# Fitting a minibinder to a Campylobacter methyltransferase

A binder for this site has to solve two chemical problems at once: pair with exposed backbone groups, and cover hydrophobic side chains without stranding the charges around them. The target is a SAM-dependent methyltransferase from Campylobacter jejuni, or possibly one domain of it.

Target sequence: MEQELIYGCGIEWSKTGLERFKARMKDENLSDKIKQIELGDYIDKLDSFKDDSFDAIIDVASLCCNDREKSKNIFTKAVRKLKKGGKFYSSALSKQVFGYEADKGDFFEPNHGIYIKMGSLRFDDEKSLKELYKELKCINFYTQTLKDKQSIKEEILIFEGEKSSIEAMGGGDYQKQGFRK

Starting binder, 64 residues: MRDRLNLLLAVEFDGRRFVVLVSFPPVKNDEQEDVRENEIEWAQEVVPRLFGEEPRPIDFARFR

The predicted pose of the binder on its target:
Amino acid sequence: MEQELIYGCGIEWSKTGLERFKARMKDENLSDKIKQIELGDYIDKLDSFKDDSFDAIIDVASLCCNDREKSKNIFTKAVRKLKKGGKFYSSALSKQVFGYEADKGDFFEPNHGIYIKMGSLRFDDEKSLKELYKELKCINFYTQTLKDKQSIKEEILIFEGEKSSIEAMGGGDYQKQGFRK
Amino acid sequence: MRDRLNLLLAVEFDGRRFVVLVSFPPVKNDEQEDVRENEIEWAQEVVPRLFGEEPRPIDFARFR
Repeated sequence: MEQELIYGCGIEWSKTGLERFKARMKDENLSDKIKQIELGDYIDKLDSFKDDSFDAIIDVASLCCNDREKSKNIFTKAVRKLKKGGKFYSSALSKQVFGYEADKGDFFEPNHGIYIKMGSLRFDDEKSLKELYKELKCINFYTQTLKDKQSIKEEILIFEGEKSSIEAMGGGDYQKQGFRK
Repeated sequence: MRDRLNLLLAVEFDGRRFVVLVSFPPVKNDEQEDVRENEIEWAQEVVPRLFGEEPRPIDFARFR
């Protein structure tokens, strides 16, 4: 059985993992719905789409695998690809969890809790996540929390946003009252 | 910093076009059941909710 390095970084079965993903999608009868799969750093692949062309972008705890600067770069590109009125969904990791260490900054690999051995992860709170996504109108923000008597074992922050629809119909008449000049 | 498998999925489903961003842990063994929950539940549950369905959180315990 052949294993290949996909990124030159020693993860020998990353290509095999992609093949297994594709096989599972075929078994689930989803292959016809998936029009494009991009592997690796997808920030440049976002540029291949037309602006204002997607109804939604769904971030499934992927942006939080990047530091804040890179997450912002990806997010900014993604927002350009949303239609006006398009939706954005993002899940991220809370600073309230067992395993977060405030003295290590917001992007690190935890050494305890349920996020060990998952690589570096960014942890947020409501304020920092809303600041990251401030280009969008926040239409909903909520959390999913799992805890025991002593600690919050897991807490996922969920941000739901909407891209401005300023040019949507004449109902978007924004102007100062009575301005005529 | 260890490399991850990152995926961008461009999807057409239920009359909508959307992008799904997914990342995997750097040290992944093959576990076939986890993939089924990832792909189908993410696409089918989230997008309709964003467009006027009842808001509800995704159960992320099954993704990690």

Every structure and outcome here is computed, and no binding has been measured. The starting binder pairs its first strand with target K33 to G40 and its second with target D55 to V60, while its helix lies against target K87 and Y89. Each trial makes replacements in the reference, the best binder so far.

## Trial 1: F13L/V19Y

Binder F13, on the first strand, rests against target K33. V19, on the second, touches target F54 and pairs with the backbone of A56 and I58. What follows from shrinking one and enlarging the other?

Prediction: The effect is strongly negative. L13 only grazes target K33, while Y19 adds target F49. The binder shifts and its L8 loses target L46. Tyrosine may crowd the strand pairing, though its effect is not isolated.

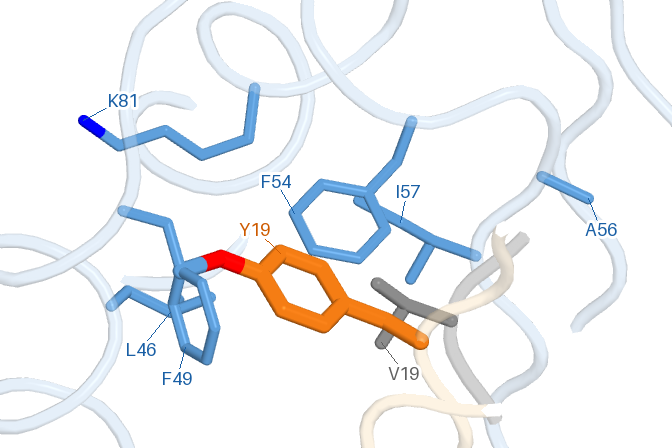
V19Y near target F49, F54 and I57, with the old side chain gray, the new one orange and target residues blue. Each close-up shows one of several predicted models, with close polar atoms joined by dashes; only those that persist from model to model count as bonds in the text.

## Trial 2: E12L/F63Y

Binder E12 pairs with the backbone of target K33 and touches K35, and F63, in the closing loop, meets target V60. How do leucine and tyrosine compare?

Prediction: The pair is harmless but not adopted. L12 brushes target E2 to E4, Y63 has no lasting partner, and the first strand loses contacts with target L39 and G40. These losses leave the unchanged outcome unexplained.

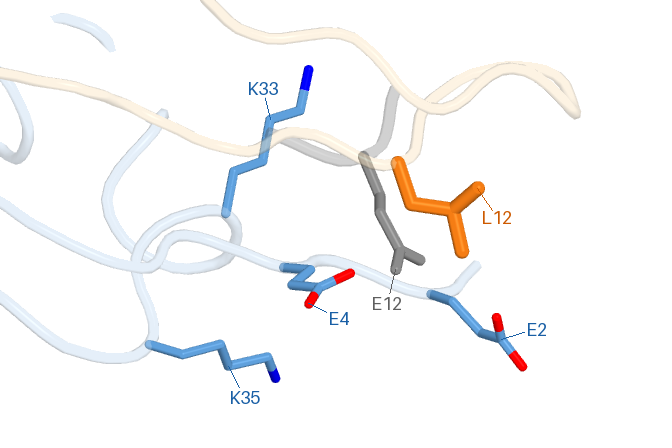
E12L with target E2, E4, K33 and K35.

## Trial 3: L7R/F13K

On the binder's first strand, L7 touches target L39 and F13 touches target K33. What does positive charge do here?

Prediction: The effect is neutral, and the reference stands. R7 lies along target L39 and G40, and K13 skims D32. Binder L8 trades its backbone partner from target E38 to G40, suggesting that this strand can slide at little cost.

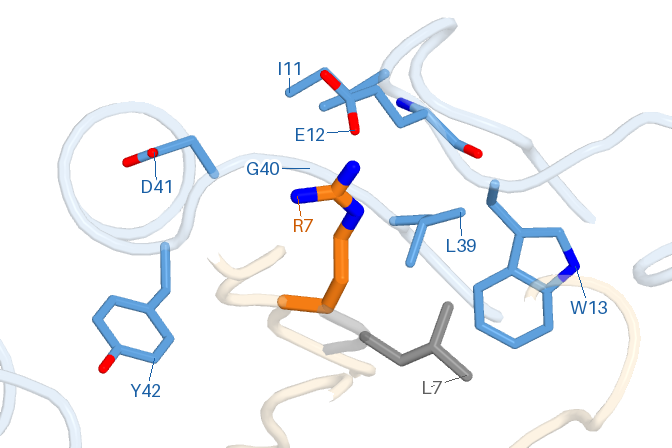
L7R with target L39, G40, D41 and Y42.

## Trial 4: L5I/L9Y

Binder L5 leans on target L39, and L9 on target F21 and I37. How does the first strand take a branched isomer and an aromatic ring?

Prediction: The pair is helpful and becomes the reference. I5 loses steady contact and Y9 only brushes target I37, so local packing does not explain the gain. A small repositioning, which lets the backbone of binder V22 hydrogen-bond to target S62, may contribute.

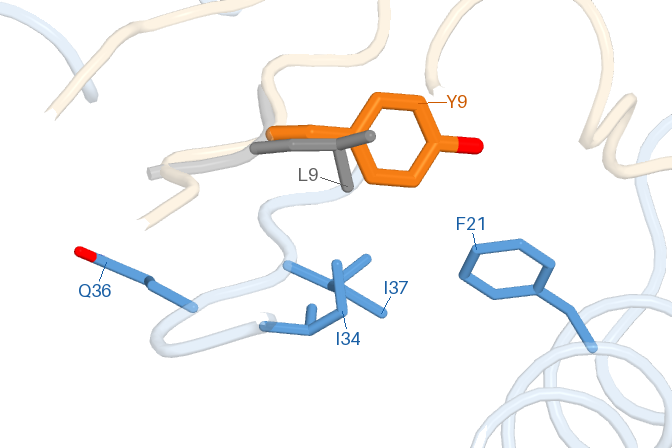
L9Y with target F21, I34, Q36 and I37.

## Trial 5: V19A/L50F

Binder V19 now touches target F54 and I57, while L50, in the helix, touches target K87 and E160. What happens when the strand loses bulk and the helix gains it?

Prediction: The effect is sharply negative. A19 keeps its backbone bonds but loses target I57, and F50 adds target Y89. The binder moves, losing contacts with target K33, L39 and G119. The larger ring may displace the helix, but either replacement could be responsible.

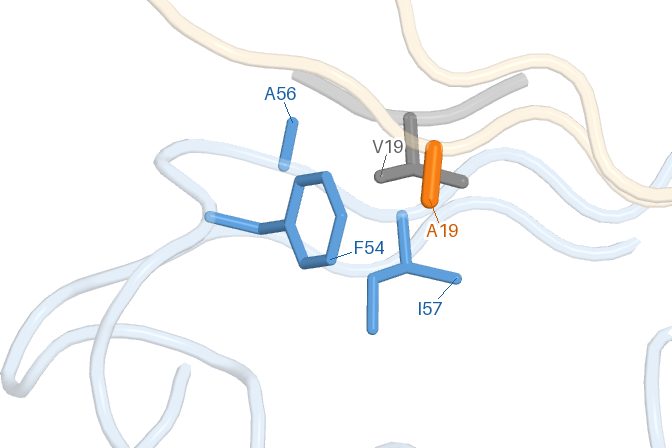
V19A with target F54, A56 and I57.

## Trial 6: V46I/F60Y

Binder V46, in the helix, touches target Y89, and F60, in the closing loop, touches target Q144. Does slightly enlarging each matter?

Prediction: The replacements are harmless and are not kept. I46 adds target I58, but Y60 has no regular partner and binder W42 loses target Y89. Gains and losses may cancel.

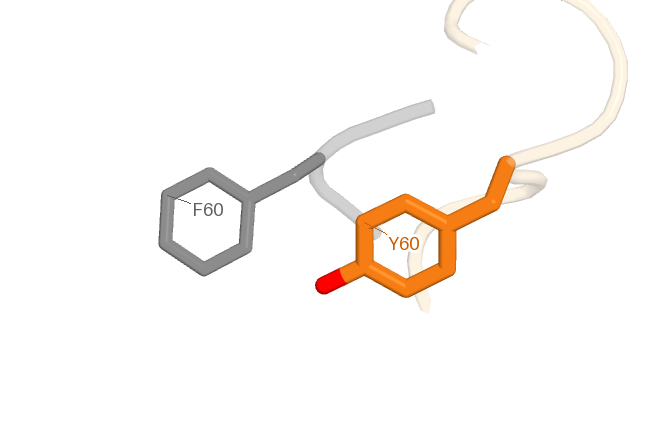
F60Y, with the old binder overlaid on the new pose and no target residue near enough to draw.

## Trial 7: D3R/R49Y

Binder D3, in the opening loop, has no consistent partner. R49, in the helix, hydrogen-bonds to target Y142 and forms a salt bridge with E160. What comes of reversing one charge and removing the other?

Prediction: The effect is positive, and both carry forward. R3 still lacks a partner, while Y49 both touches and hydrogen-bonds to target E160. Binder R56 now meets target Y142, and the first strand moves toward target I6. Tyrosine may provide a firmer polar contact than flexible arginine, though the credit cannot be separated from D3R.

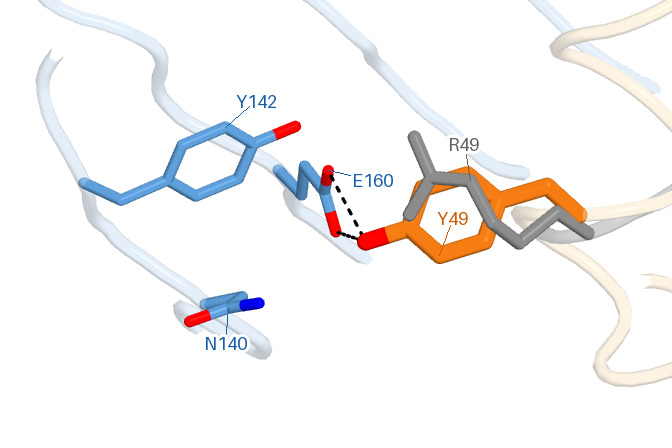
R49Y with target N140, Y142 and E160, the old binder overlaid on the new pose.

## Trial 8: N6T/V19A

Binder N6, on the first strand, touches target Y42, and V19 touches target F54 and I57. How does alanine fare in this company?

Prediction: The effect is neutral, leaving the reference in place. T6 keeps target Y42, and A19 again loses I57 while holding its backbone bonds. The first strand regains target K33, K35 and L39. Alanine's tolerance here points toward L50F in trial 5, although the references differ.

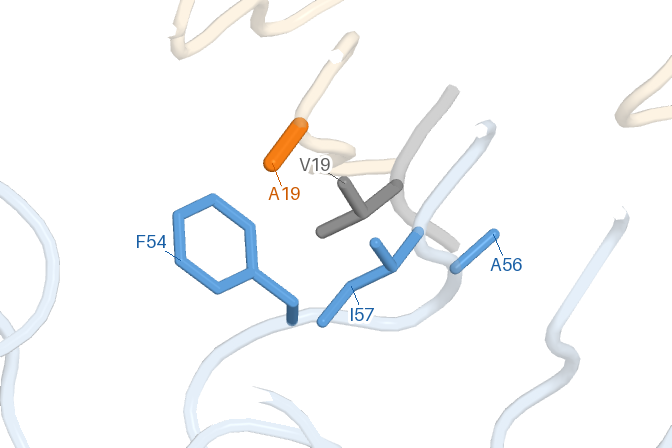
V19A beside target F54, A56 and I57.

## Trial 9: R17Q/W42F/F63W

Binder R17, on the second strand, hydrogen-bonds to target S53 and D55 and touches F54. Helix residue W42 meets target V60 and Y89, and F63 meets target V60, S91 and I156. What do these three replacements do?

Prediction: They are harmless and not retained. Q17 loses only target S53, F42 keeps Y89, and W63 touches A61 and I156. The bonds to target D55 use the binder's backbone, which probably lets them survive a change of side chain.

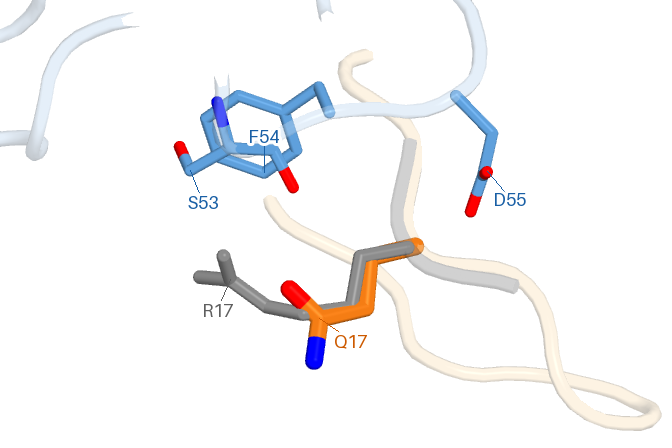
R17Q with target S53, F54 and D55.

## Trial 10: S23T/E31K

Binder S23, on the second strand, hydrogen-bonds to target S62 and touches C65. Loop residue E31 grazes target R20. What do an added methyl group and a reversed charge bring?

Prediction: There is no appreciable effect, so the reference stays. T23 reproduces serine's contacts, presumably because it keeps the hydroxyl. K31 has no stable partner, and the old contact may have been too faint to matter.

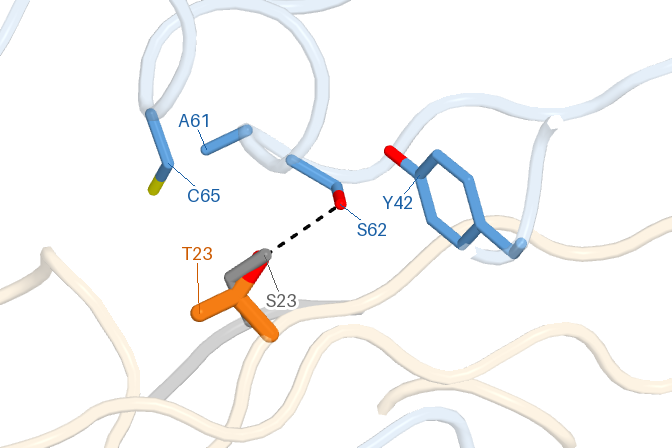
S23T with target Y42, A61, S62 and C65.

## Trial 11: V19N/Q44L

Binder V19 sits against target F54 and I57, while helix residue Q44 has no steady partner. What if the first becomes polar and the second hydrophobic?

Prediction: The pair is very harmful. N19 loses both hydrophobic contacts, and its backbone pairing slips from target A56 and I58 to D55 and A56. L44 meets target I34, and binder R4 loses its bonds to target M118 and S120. An amide probably suits this nonpolar patch poorly, though Q44L may contribute.

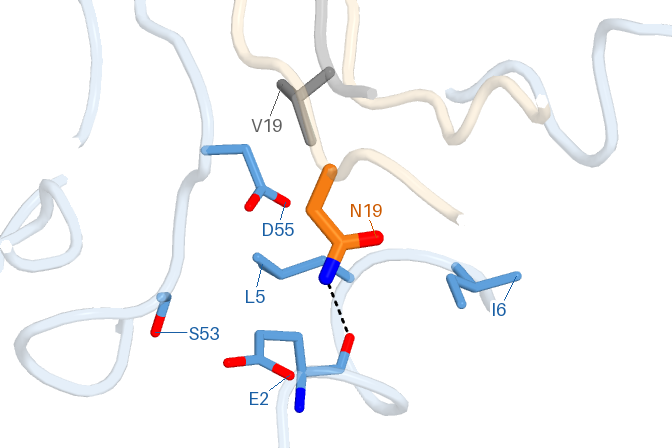
V19N with target L5, I6, S53 and D55, the old binder overlaid on the new pose.

## Trial 12: D34E/A43E

Binder loop residue D34 forms a salt bridge with target R24, and helix residue A43 touches target I58. How does glutamate serve at each?

Prediction: The effect is negative. The binder takes a different pose, with E34 just reaching target W13 and E43 just reaching R20. Placing a charge against target I58 is a plausible cause, as is losing the salt bridge.

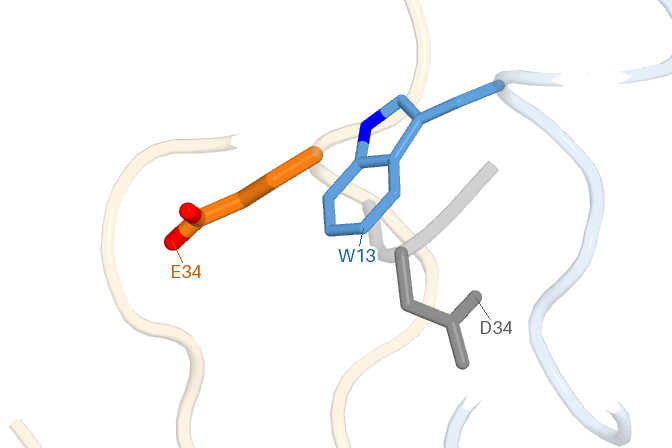
D34E with target W13, the old binder overlaid on the new pose.

## Trial 13: R3W/L8E/R16M

Binder R3 has no fixed partner, and R16, on the second strand, touches target D55. L8 pairs with target C9 and nestles among Y42, K45, L46 and F49. What results from redistributing charge this way?

Prediction: The set is harmful. W3 finds target G17 and M16 keeps D55. E8 stays against target Y42 and L46 but loses K45 and F49. A carboxylate among hydrophobic groups is the likeliest cost, although removing a positive charge beside target D55 could also matter.

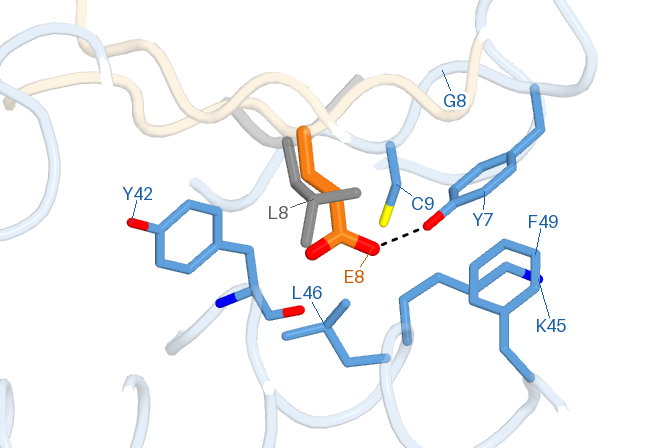
L8E with target Y7, C9, Y42, L46 and F49.

## Trial 14: L7R/A10E/V19A

Binder L7 touches target C9. A10 pairs with target Y7 and touches F49 and F54, and V19 touches target F54 and I57. What do two charges and a smaller side chain do together?

Prediction: The trio is helpful and becomes the reference. R7 lies along target L39 and G40, and both E10 and A19 touch F54. Binder M1 gains target F107 and S120, and R2 forms a salt bridge with target E109. The reseated first strand and opening loop may explain the gain. L7R and V19A appeared in neutral trials, but those other backgrounds do not isolate A10E.

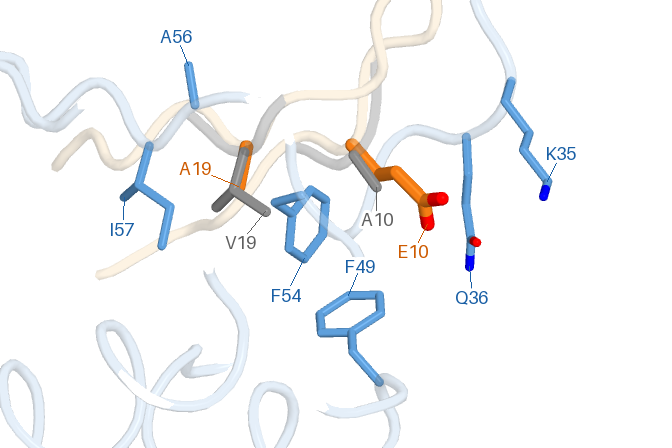
A10E and V19A with target Q36, F49, F54 and I57, the old binder overlaid on the new pose.

## Trial 15: P25T/V47M

Binder loop residue P25 has no persistent partner, and helix residue V47 touches target I58. How do more flexible residues perform?

Prediction: The effect is negative. T25 remains unpartnered and M47 keeps target I58, but the binder shifts and its M1 and R2 lose target S120, despite new bonds from R4. Losing proline's rigidity or valine's compact fit could be the reason.

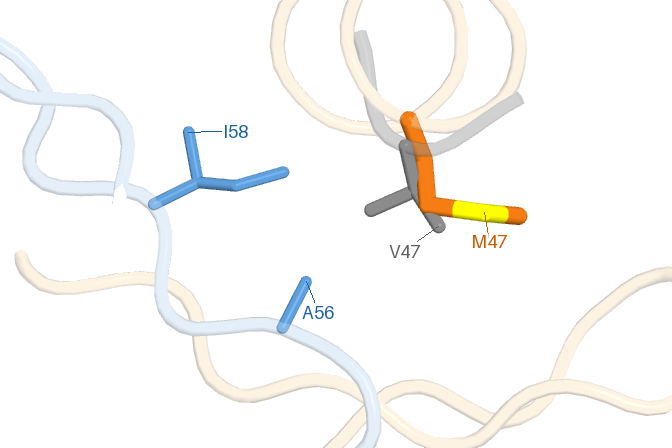
V47M with target A56 and I58.

## Trial 16: E10Q/E41M

Binder E10 touches target F54, while helix residue E41 has no steady partner. Does removing both charges matter?

Prediction: The pair is harmless, and the reference is unchanged. Q10 keeps target F54, M41 reaches target W13 and F21, and binder R7 forms a salt bridge with target E38. The charge at position 10 seems dispensable, unless M41 compensates.

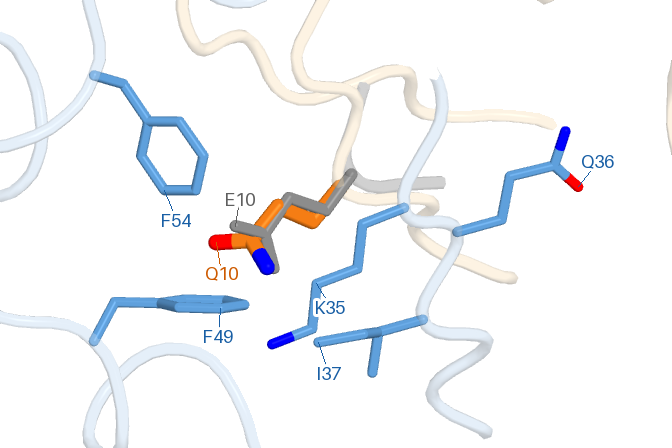
E10Q with target Q36, I37, F49 and F54.

## Trial 17: R16L/D34E/R56W

Binder R16 touches target D55, while loop residues D34 and R56 touch target W13 and Y142, respectively. What follows from lengthening the acid and making both arginines hydrophobic?

Prediction: The combination is harmful. L16 and W56 keep their partners, while E34 loses target W13. Both D34E and the removal of R16 have appeared in earlier harmful trials, so both are suspects, though neither is isolated.

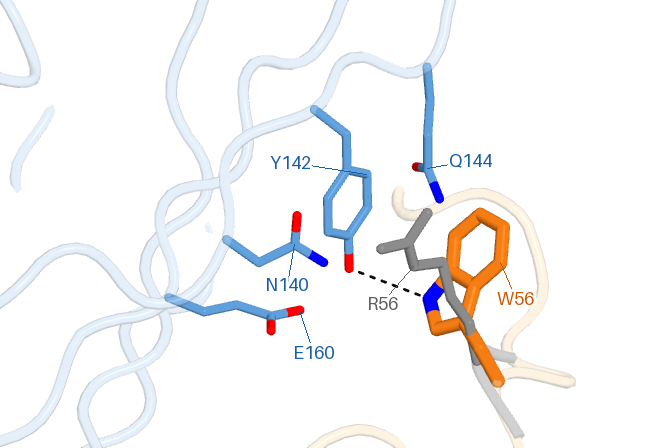
R56W with target N140, Y142, Q144 and E160.

## What this target wants

The best design comes from trial 14 and carries D3R/L5I/L7R/L9Y/A10E/V19A/R49Y. It is predicted to be far better than the start, with a confidently modelled interface.

Final binder: MRRRINRLYEVEFDGRRFAVLVSFPPVKNDEQEDVRENEIEWAQEVVPYLFGEEPRPIDFARFR

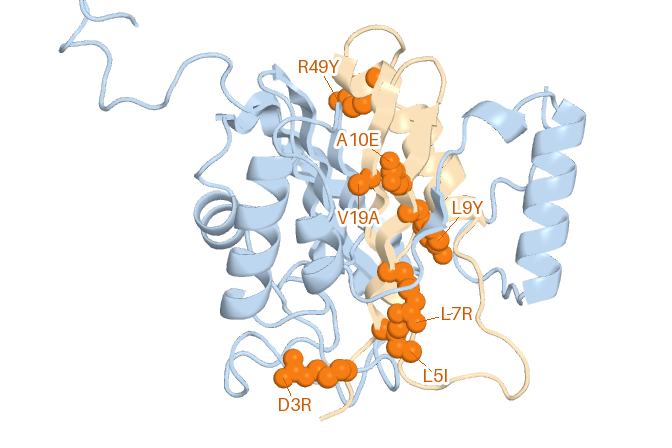
The final complex, with the target pale blue, the binder pale orange and side chains that differ from the start as orange spheres.

The predictions favor a second strand paired with target D55 to V60, with small, nonpolar valine or alanine at binder position 19 beside target F54. Binder L8 and L21 supply hydrophobic cover for target Y42, L46, F49 and L63, although L21 is never varied.

In the helix, the favored design keeps compact A43 and V47 against target I58, L50 against target K87 and Y89, and tyrosine at position 49 hydrogen-bonding to target E160. Charge fits at the margins, where binder R2, R3 and R62 meet target E109, D67 and E154. Binder positions 7, 10, 17 and 23 tolerate some variety.

The predictions disfavor tyrosine or asparagine at binder position 19, glutamate at 8, 34 or 43, phenylalanine at 50, hydrophobic replacements for R16, and P25T/V47M. Each warning is an inference from combined replacements. Extra contacts alone do not reliably improve the predicted binding, so each side chain is best judged by whether the rest of the interface stays seated.